Client: My target is a polymer-forming cytoskeletal protein from Alphaproteobacteria, possibly just one domain of it: MSETTYISEELIMEGTLDSSGSAVVIAGRFKGELRAKDVLLESNSVFDGNLIADKVTLGGLVKGEVAANTLNVSSSARVEGNLKTNSLSIDLGAEVAGNISRIS

The starting design is this nanobody: EVQLVESGGGLVQAGGSLRLSCAASGFVTNLLLQGWYRQAPGKQRVVVASIYSSGVLNYANSVKGRFTISRDNAKNTVYLQMNSLKPEDTAVYYCARLYLEESRLKKSWGQGTQVTVSS

In silico complex, binder last:
Amino acid sequence: MSETTYISEELIMEGTLDSSGSAVVIAGRFKGELRAKDVLLESNSVFDGNLIADKVTLGGLVKGEVAANTLNVSSSARVEGNLKTNSLSIDLGAEVAGNISRIS
Amino acid sequence: EVQLVESGGGLVQAGGSLRLSCAASGFVTNLLLQGWYRQAPGKQRVVVASIYSSGVLNYANSVKGRFTISRDNAKNTVYLQMNSLKPEDTAVYYCARLYLEESRLKKSWGQGTQVTVSS
């Protein structure tokens, strides 16, 4: 049974979070390395760094690199960096400044 | 260069209907989705409806049940059927395309068509 790690809107975190078998939800600010099974970046979140997961949903401000087998990019997402994925779902309101490519 | 041209806007009474069209002058590689935004006076553009290349549809909550997005691939045209119109639907409606070009996300816009709903 995996639990969800929730980083609330008030938290500002920096470092490495490896939650490989479980889910992470970020409502606050995170800088560094994040590995998890599933990651949700909420609409007001700020992520700066490298994110690797099986499934990622982007809703906030993202700087850096995201790699996921399944990547959902919501209308509120603003990405400055590169996205690598084998399955992309992206909403019309999303903004991505960088490359979107396949994981090979 | 592909152009998007909206048409079908106008003045309509509350409760009425309009059908917007968005004709594209050509095709793009790796089209991800097409859709409609609207921008009310003094407000930001917001997404109204989207149709993914797969055929999956998505709607803003404020228009669900009243608006229907569709496409005619032979005419390279996307439509927005707007029924049961309300004064708060008054806005400039823009069609848009989201596609990948050499790994870069690109968005193209039309010039917009005015929809005014009188009470």

How does it sit?

Consultant: It lies along the strands and loops from target L88 to I100. Binder L33, Y37, V47, A96 and L98 surround target L92, while binder L32, Y52, L98 and L105 meet target I90. CDR3 also pairs its backbone with target I100. Numbering is sequential along each chain, with no antibody scheme. All structures and binding outcomes here are computed predictions, not measurements.

Client: Take S50->M first. This CDR2 serine only grazes target L92.

Consultant: Predicted affinity falls, and the variant has no reliable pose. Methionine may be too long for the space beside target L92.

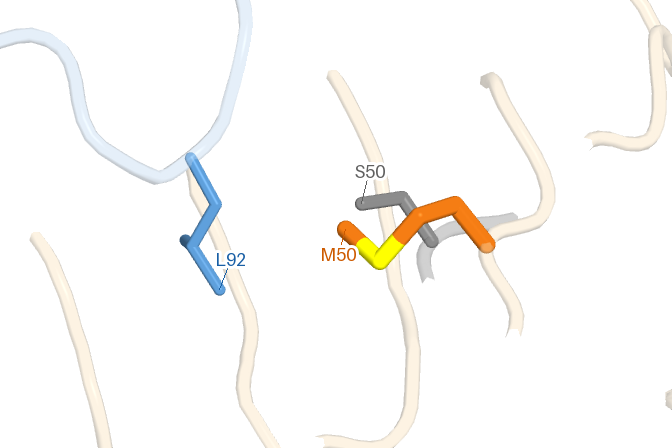
S50->M beside target L92, with the old side chain gray, the new one orange and target residues blue. Here and below, any dashes link polar atoms that lie close in one sampled model; the text goes by what most predictions agree on, which may be fewer bonds.

Client: What about K107->R in CDR3? The lysine hydrogen-bonds to the target's L92 backbone and forms a salt bridge with its E95.

Consultant: Predicted binding is essentially unchanged, so lysine stays. Arginine bonds to the backbones of target L92 and A94, and binder L33 picks up target I90, but the salt bridge goes. These changes may cancel out.

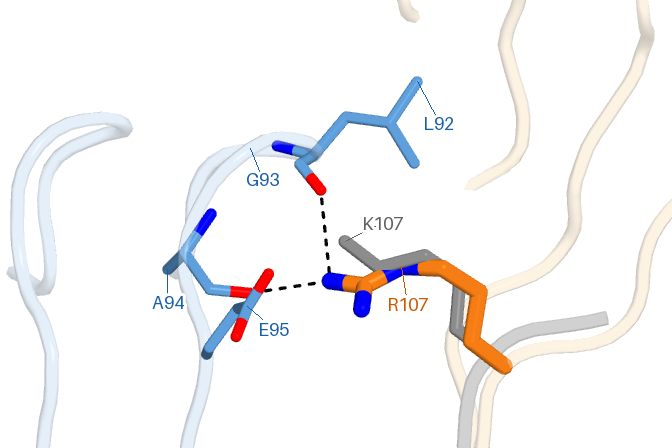
K107->R with target L92, G93, A94 and E95.

Client: And Y52->K in CDR2? The tyrosine rests against target I90, hydrogen-bonding to its backbone and to target D91.

Consultant: This scores above the start and becomes the working design. Lysine makes a hydrogen bond to target S89 and a salt bridge with target D91, although binder L105 loses target I100. Pairing a positive charge with the aspartate probably outweighs the lost packing.

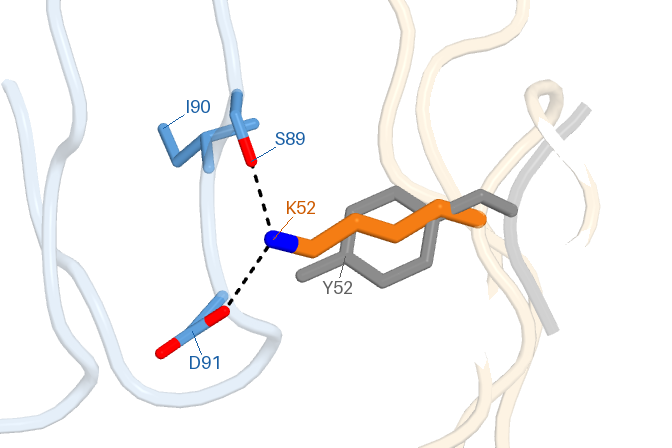
Y52->K with target S89, I90 and D91.

Client: How does K107->R do in this background, where the lysine just bonds to the backbone of target L92?

Consultant: It scores about level with the working design and is not kept. Arginine reaches the target's L92 and A94 backbones and bridges to its E95. The added contacts bring no evident benefit, so either positive residue seems to serve.

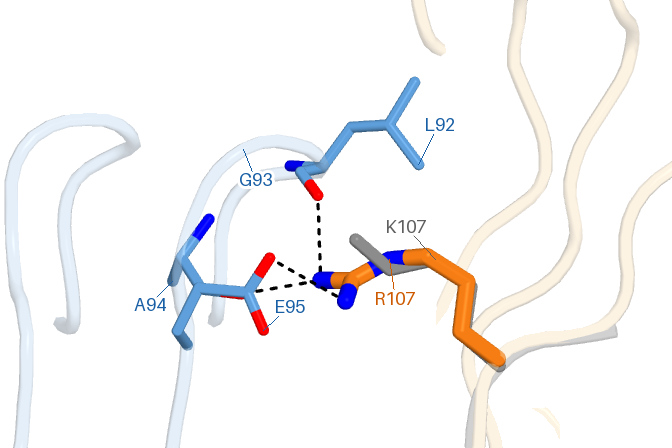
K107->R near target L92, A94 and E95.

Client: Next is L33->V/S50->T. In CDR1, L33 touches target D91 and L92, while S50 currently has no steady contact.

Consultant: Predicted binding is improved, and both substitutions are carried forward. Valine and threonine each touch target L92, which gains binder A96 and loses binder V47. Binder L105 also regains target I100. The fit around the target leucine may be better, but this variant cannot separate the two effects.

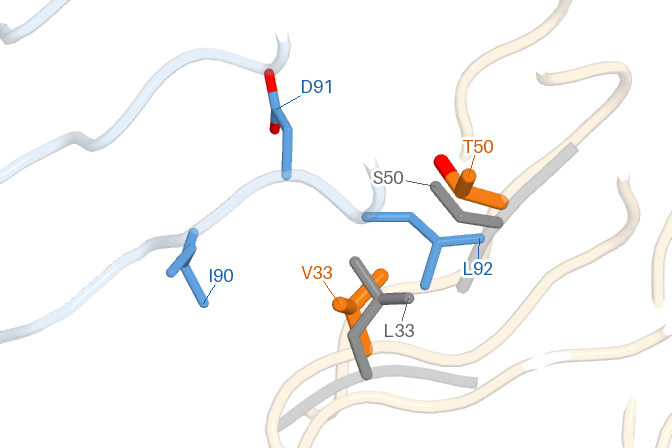
L33->V/S50->T with target I90, D91 and L92.

Client: What happens with K52->V? The lysine has its hydrogen bond to target S89 and salt bridge with target D91.

Consultant: The modelled interaction gets much weaker. Valine merely brushes target I90 and can make neither polar link. This patch seems to favor a long side chain with a polar end, as both lysine and tyrosine have.

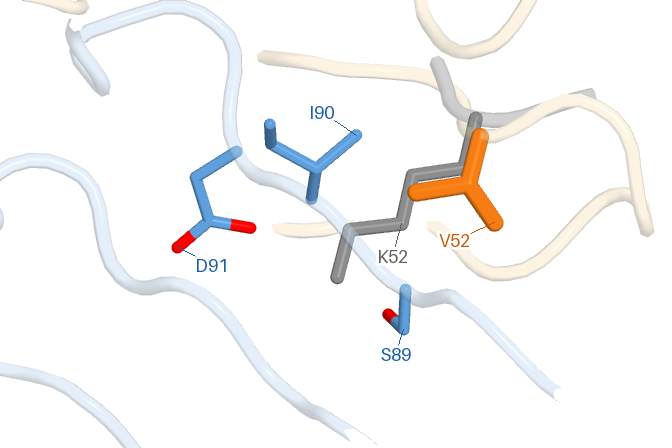
K52->V with target S89, I90 and D91.

Client: And G35->I in CDR1? The glycine is only marginally in contact with target L92.

Consultant: Predicted affinity falls steeply, and no convincing complex emerges. Glycine's lack of a side chain may be what leaves room for the target leucine, so a position with little contact can still matter.

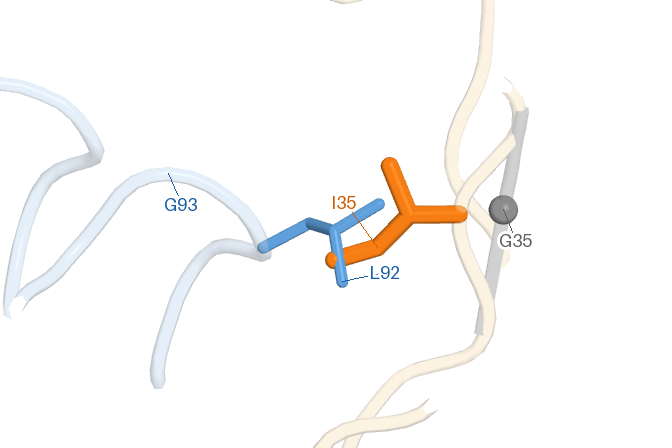
G35->I laid onto the earlier design's pose, beside target L92 and G93.

Client: How about L105->D? This CDR3 leucine lies against target I90, V96 and I100.

Consultant: The variant scores far below the working design, without a dependable pose. Those target residues form a hydrophobic patch, where aspartate would probably have to shed water with no partner for its charge.

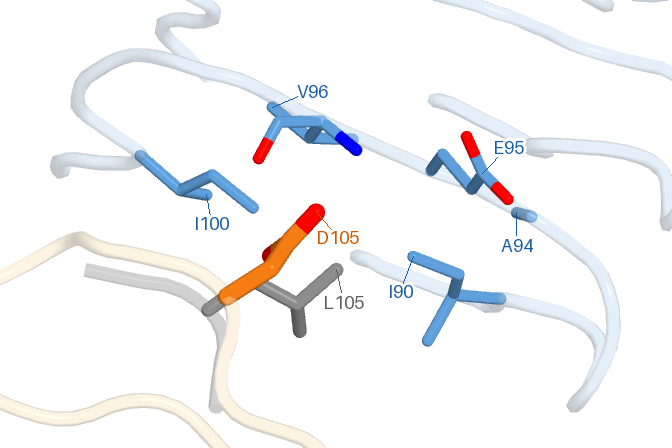
L105->D laid onto the earlier design's pose, near target I90, V96 and I100.

Client: Also in CDR3, there is L98->Y. The leucine contacts target I90 and L92.

Consultant: Predicted affinity rises, and Y98 joins the working design. It keeps both contacts and adds hydrogen bonds to the backbones of target G93 and A94. Binder Y37 shifts its backbone bond from target L92 to G93, binder V33 gains target I90, and binder L105 loses target I100. Tyrosine probably suits this spot because its ring covers nonpolar side chains while its hydroxyl reaches the loop's backbone.

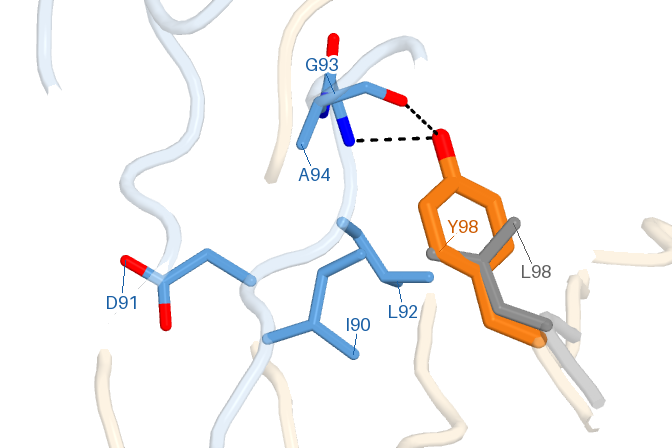
L98->Y with target I90, L92, G93 and A94.

Client: What of G35->F/S103->N? G35 skims target L92, and S103 in CDR3 touches target N99 and pairs backbones with target I100.

Consultant: Predicted binding is greatly reduced, and the pose is too uncertain to read. Crowding at binder position 35 would fit the isoleucine result, but neither substitution is isolated here.

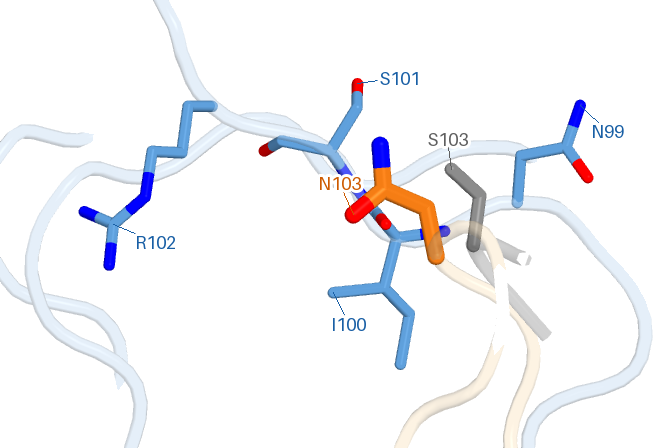
S103->N laid onto the earlier design's pose, beside target N99 through R102.

Client: And Y98->F? The tyrosine covers target I90 and L92 and bonds to the backbones of target G93 and A94.

Consultant: There is a large fall in predicted affinity. Phenylalanine retains only the contact with target L92. Since it differs by just the hydroxyl, the hydrogen bonds probably both contribute directly and hold the ring against target I90.

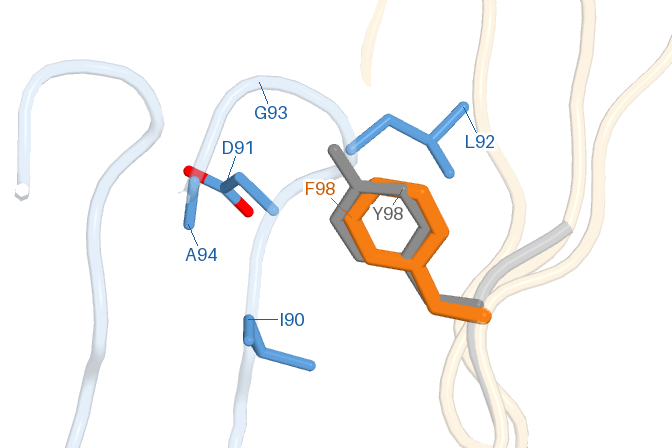
Y98->F with target I90, L92, G93 and A94.

Client: What does T50->S do? The threonine sits against target L92.

Consultant: The modelled interaction gets stronger, so the working design returns to serine. It still touches target L92 and now hydrogen-bonds to target D91, perhaps because its hydroxyl is freer without the neighboring methyl group. This hints that V33 drove the earlier paired gain, though the background has since changed.

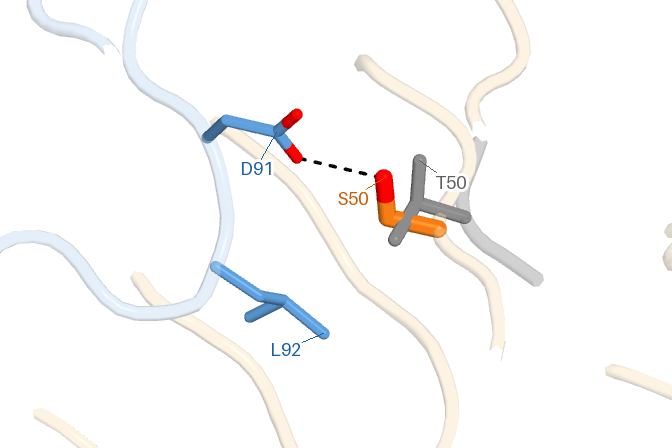
T50->S with target D91 and L92.

Client: Consider R104->D/L105->Y in CDR3. R104 touches target G98, and L105 meets target I90 and V96.

Consultant: That pair scores far below the working design. Aspartate hardly reaches target N99. Tyrosine contacts the target's I90, V96 and I100 and bonds to its A94 backbone, while binder Y98 loses its links to target I90 and A94. The tyrosines may compete for one site, but the charge reversal could also be responsible.

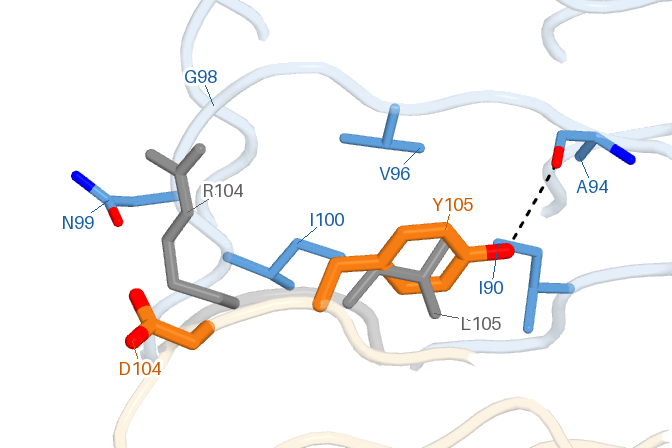
R104->D/L105->Y with target I90, A94, V96, G98, N99 and I100.

Client: And G35->K, at the glycine that lightly touches target L92?

Consultant: Predicted binding is sharply reduced, with no trustworthy pose. Branched, aromatic and charged replacements have all accompanied large losses, which suggests that size is the shared problem.

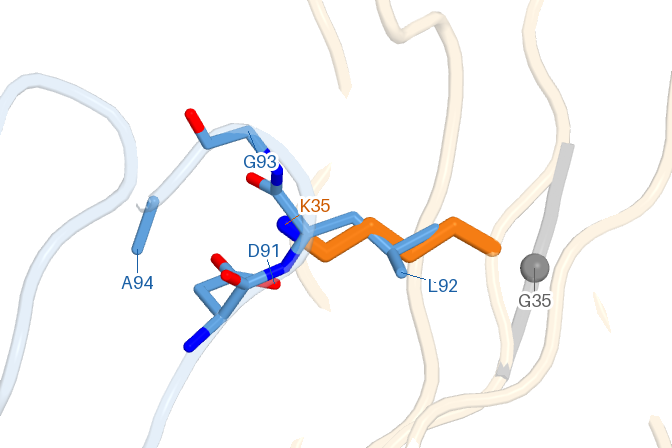
G35->K laid onto the earlier design's pose, near target D91 through A94.

Client: How does S50->R fare? The serine bonds to target D91 and touches target L92.

Consultant: The modelled interaction gets far weaker, and the binder cannot be placed with confidence. Arginine could in principle pair with the aspartate, but like methionine it probably does not fit.

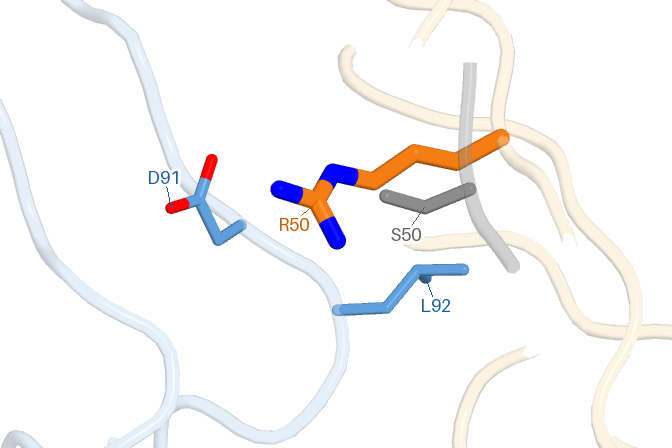
S50->R with target D91 and L92.

Client: Then L32->F/S103->L? L32 in CDR1 rests on target L88 and I90, while S103 contacts the target's N99 and bonds to its I100 backbone.

Consultant: Predicted affinity holds roughly steady, and neither is adopted. Both new residues keep those contacts, though binder L105 loses target I90. Binder position 103 makes its hydrogen bond through the backbone, which may explain why leucine can stand in.

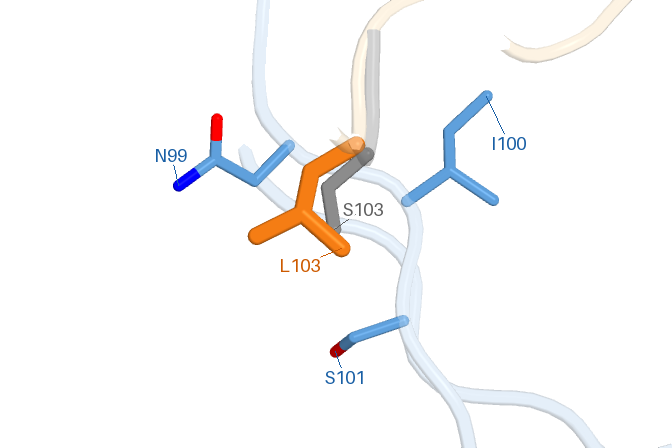
S103->L with target N99, I100 and S101.

Client: What about L100->Y? This CDR3 leucine touches the target's I100.

Consultant: Predicted binding is about the same, so leucine remains. Tyrosine lies against target L88, S101 and R102 instead. Binder S103 gains a backbone bond with target R102, and binder Y98 gains target V96 but loses its bond to target G93. Binder Y37 switches its bond back to target L92, and binder L32 loses target L88. The rearrangement looks like an even trade.

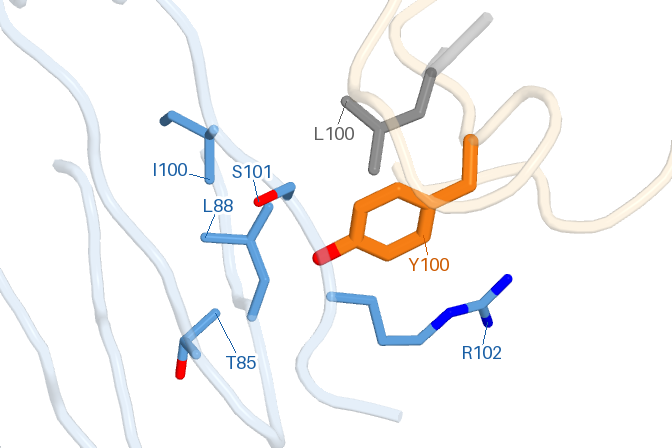
L100->Y with target L88, I100, S101 and R102.

Client: And L32->W, where the leucine meets target L88 and I90?

Consultant: It scores below the working design. Tryptophan finds no steady contact, and binder L31 takes over target L88. Binder Y98 gains packing against target G93, while binder S103 loses target N99. Since phenylalanine was tolerated in a paired variant, tryptophan may simply exceed the available space.

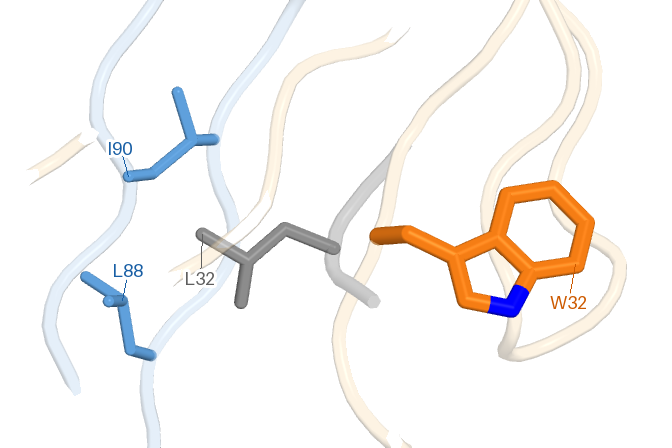
L32->W with target L88 and I90.

Client: Which design comes out best overall?

Consultant: The one carrying L33->V/Y52->K/L98->Y. It scores far above the start, and its interface is predicted with confidence. Its sequence is: EVQLVESGGGLVQAGGSLRLSCAASGFVTNLLVQGWYRQAPGKQRVVVASIKSSGVLNYANSVKGRFTISRDNAKNTVYLQMNSLKPEDTAVYYCARYYLEESRLKKSWGQGTQVTVSS

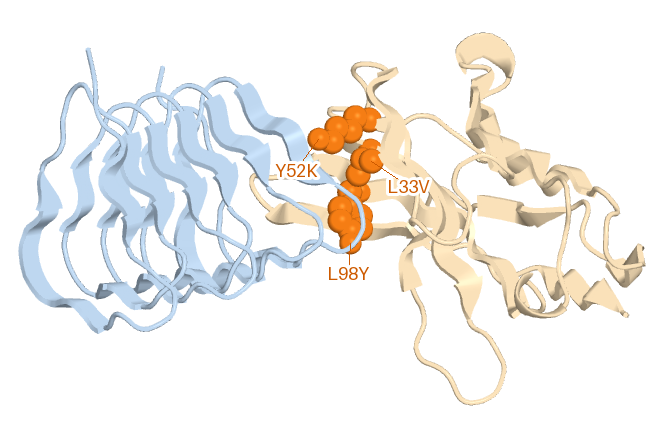
The whole final complex, with the target pale blue, the binder pale orange and side chains that differ from the start as orange spheres.

Client: So what does this target want from a binder?

Consultant: The predictions favor a close-fitting pocket for target L92, lined by binder V33, Y37, V47 and Y98, with glycine at 35 and serine at 50 apparently leaving it room. At binder position 98 they favor tyrosine, for both its ring and its bonds to the target's G93 and A94 backbones.

The target's polar S89 and D91 are best matched by lysine at binder position 52, with binder S50 and N58 also bonding to the aspartate. In the final model that lysine bonds to target S89 and touches target D91 without the earlier salt bridge, so charge may be only part of its value. Opposite target E95, either lysine or arginine serves at binder position 107.

Binder leucines at 32, 100 and 105 cover the target's hydrophobic L88, I90, V96 and I100, and binder position 103 supplies backbone pairing. The predictions argue against bulk at binder positions 35 and 50, valine at 52, phenylalanine at 98, tryptophan at 32, aspartate at 105, and the R104->D/L105->Y pair.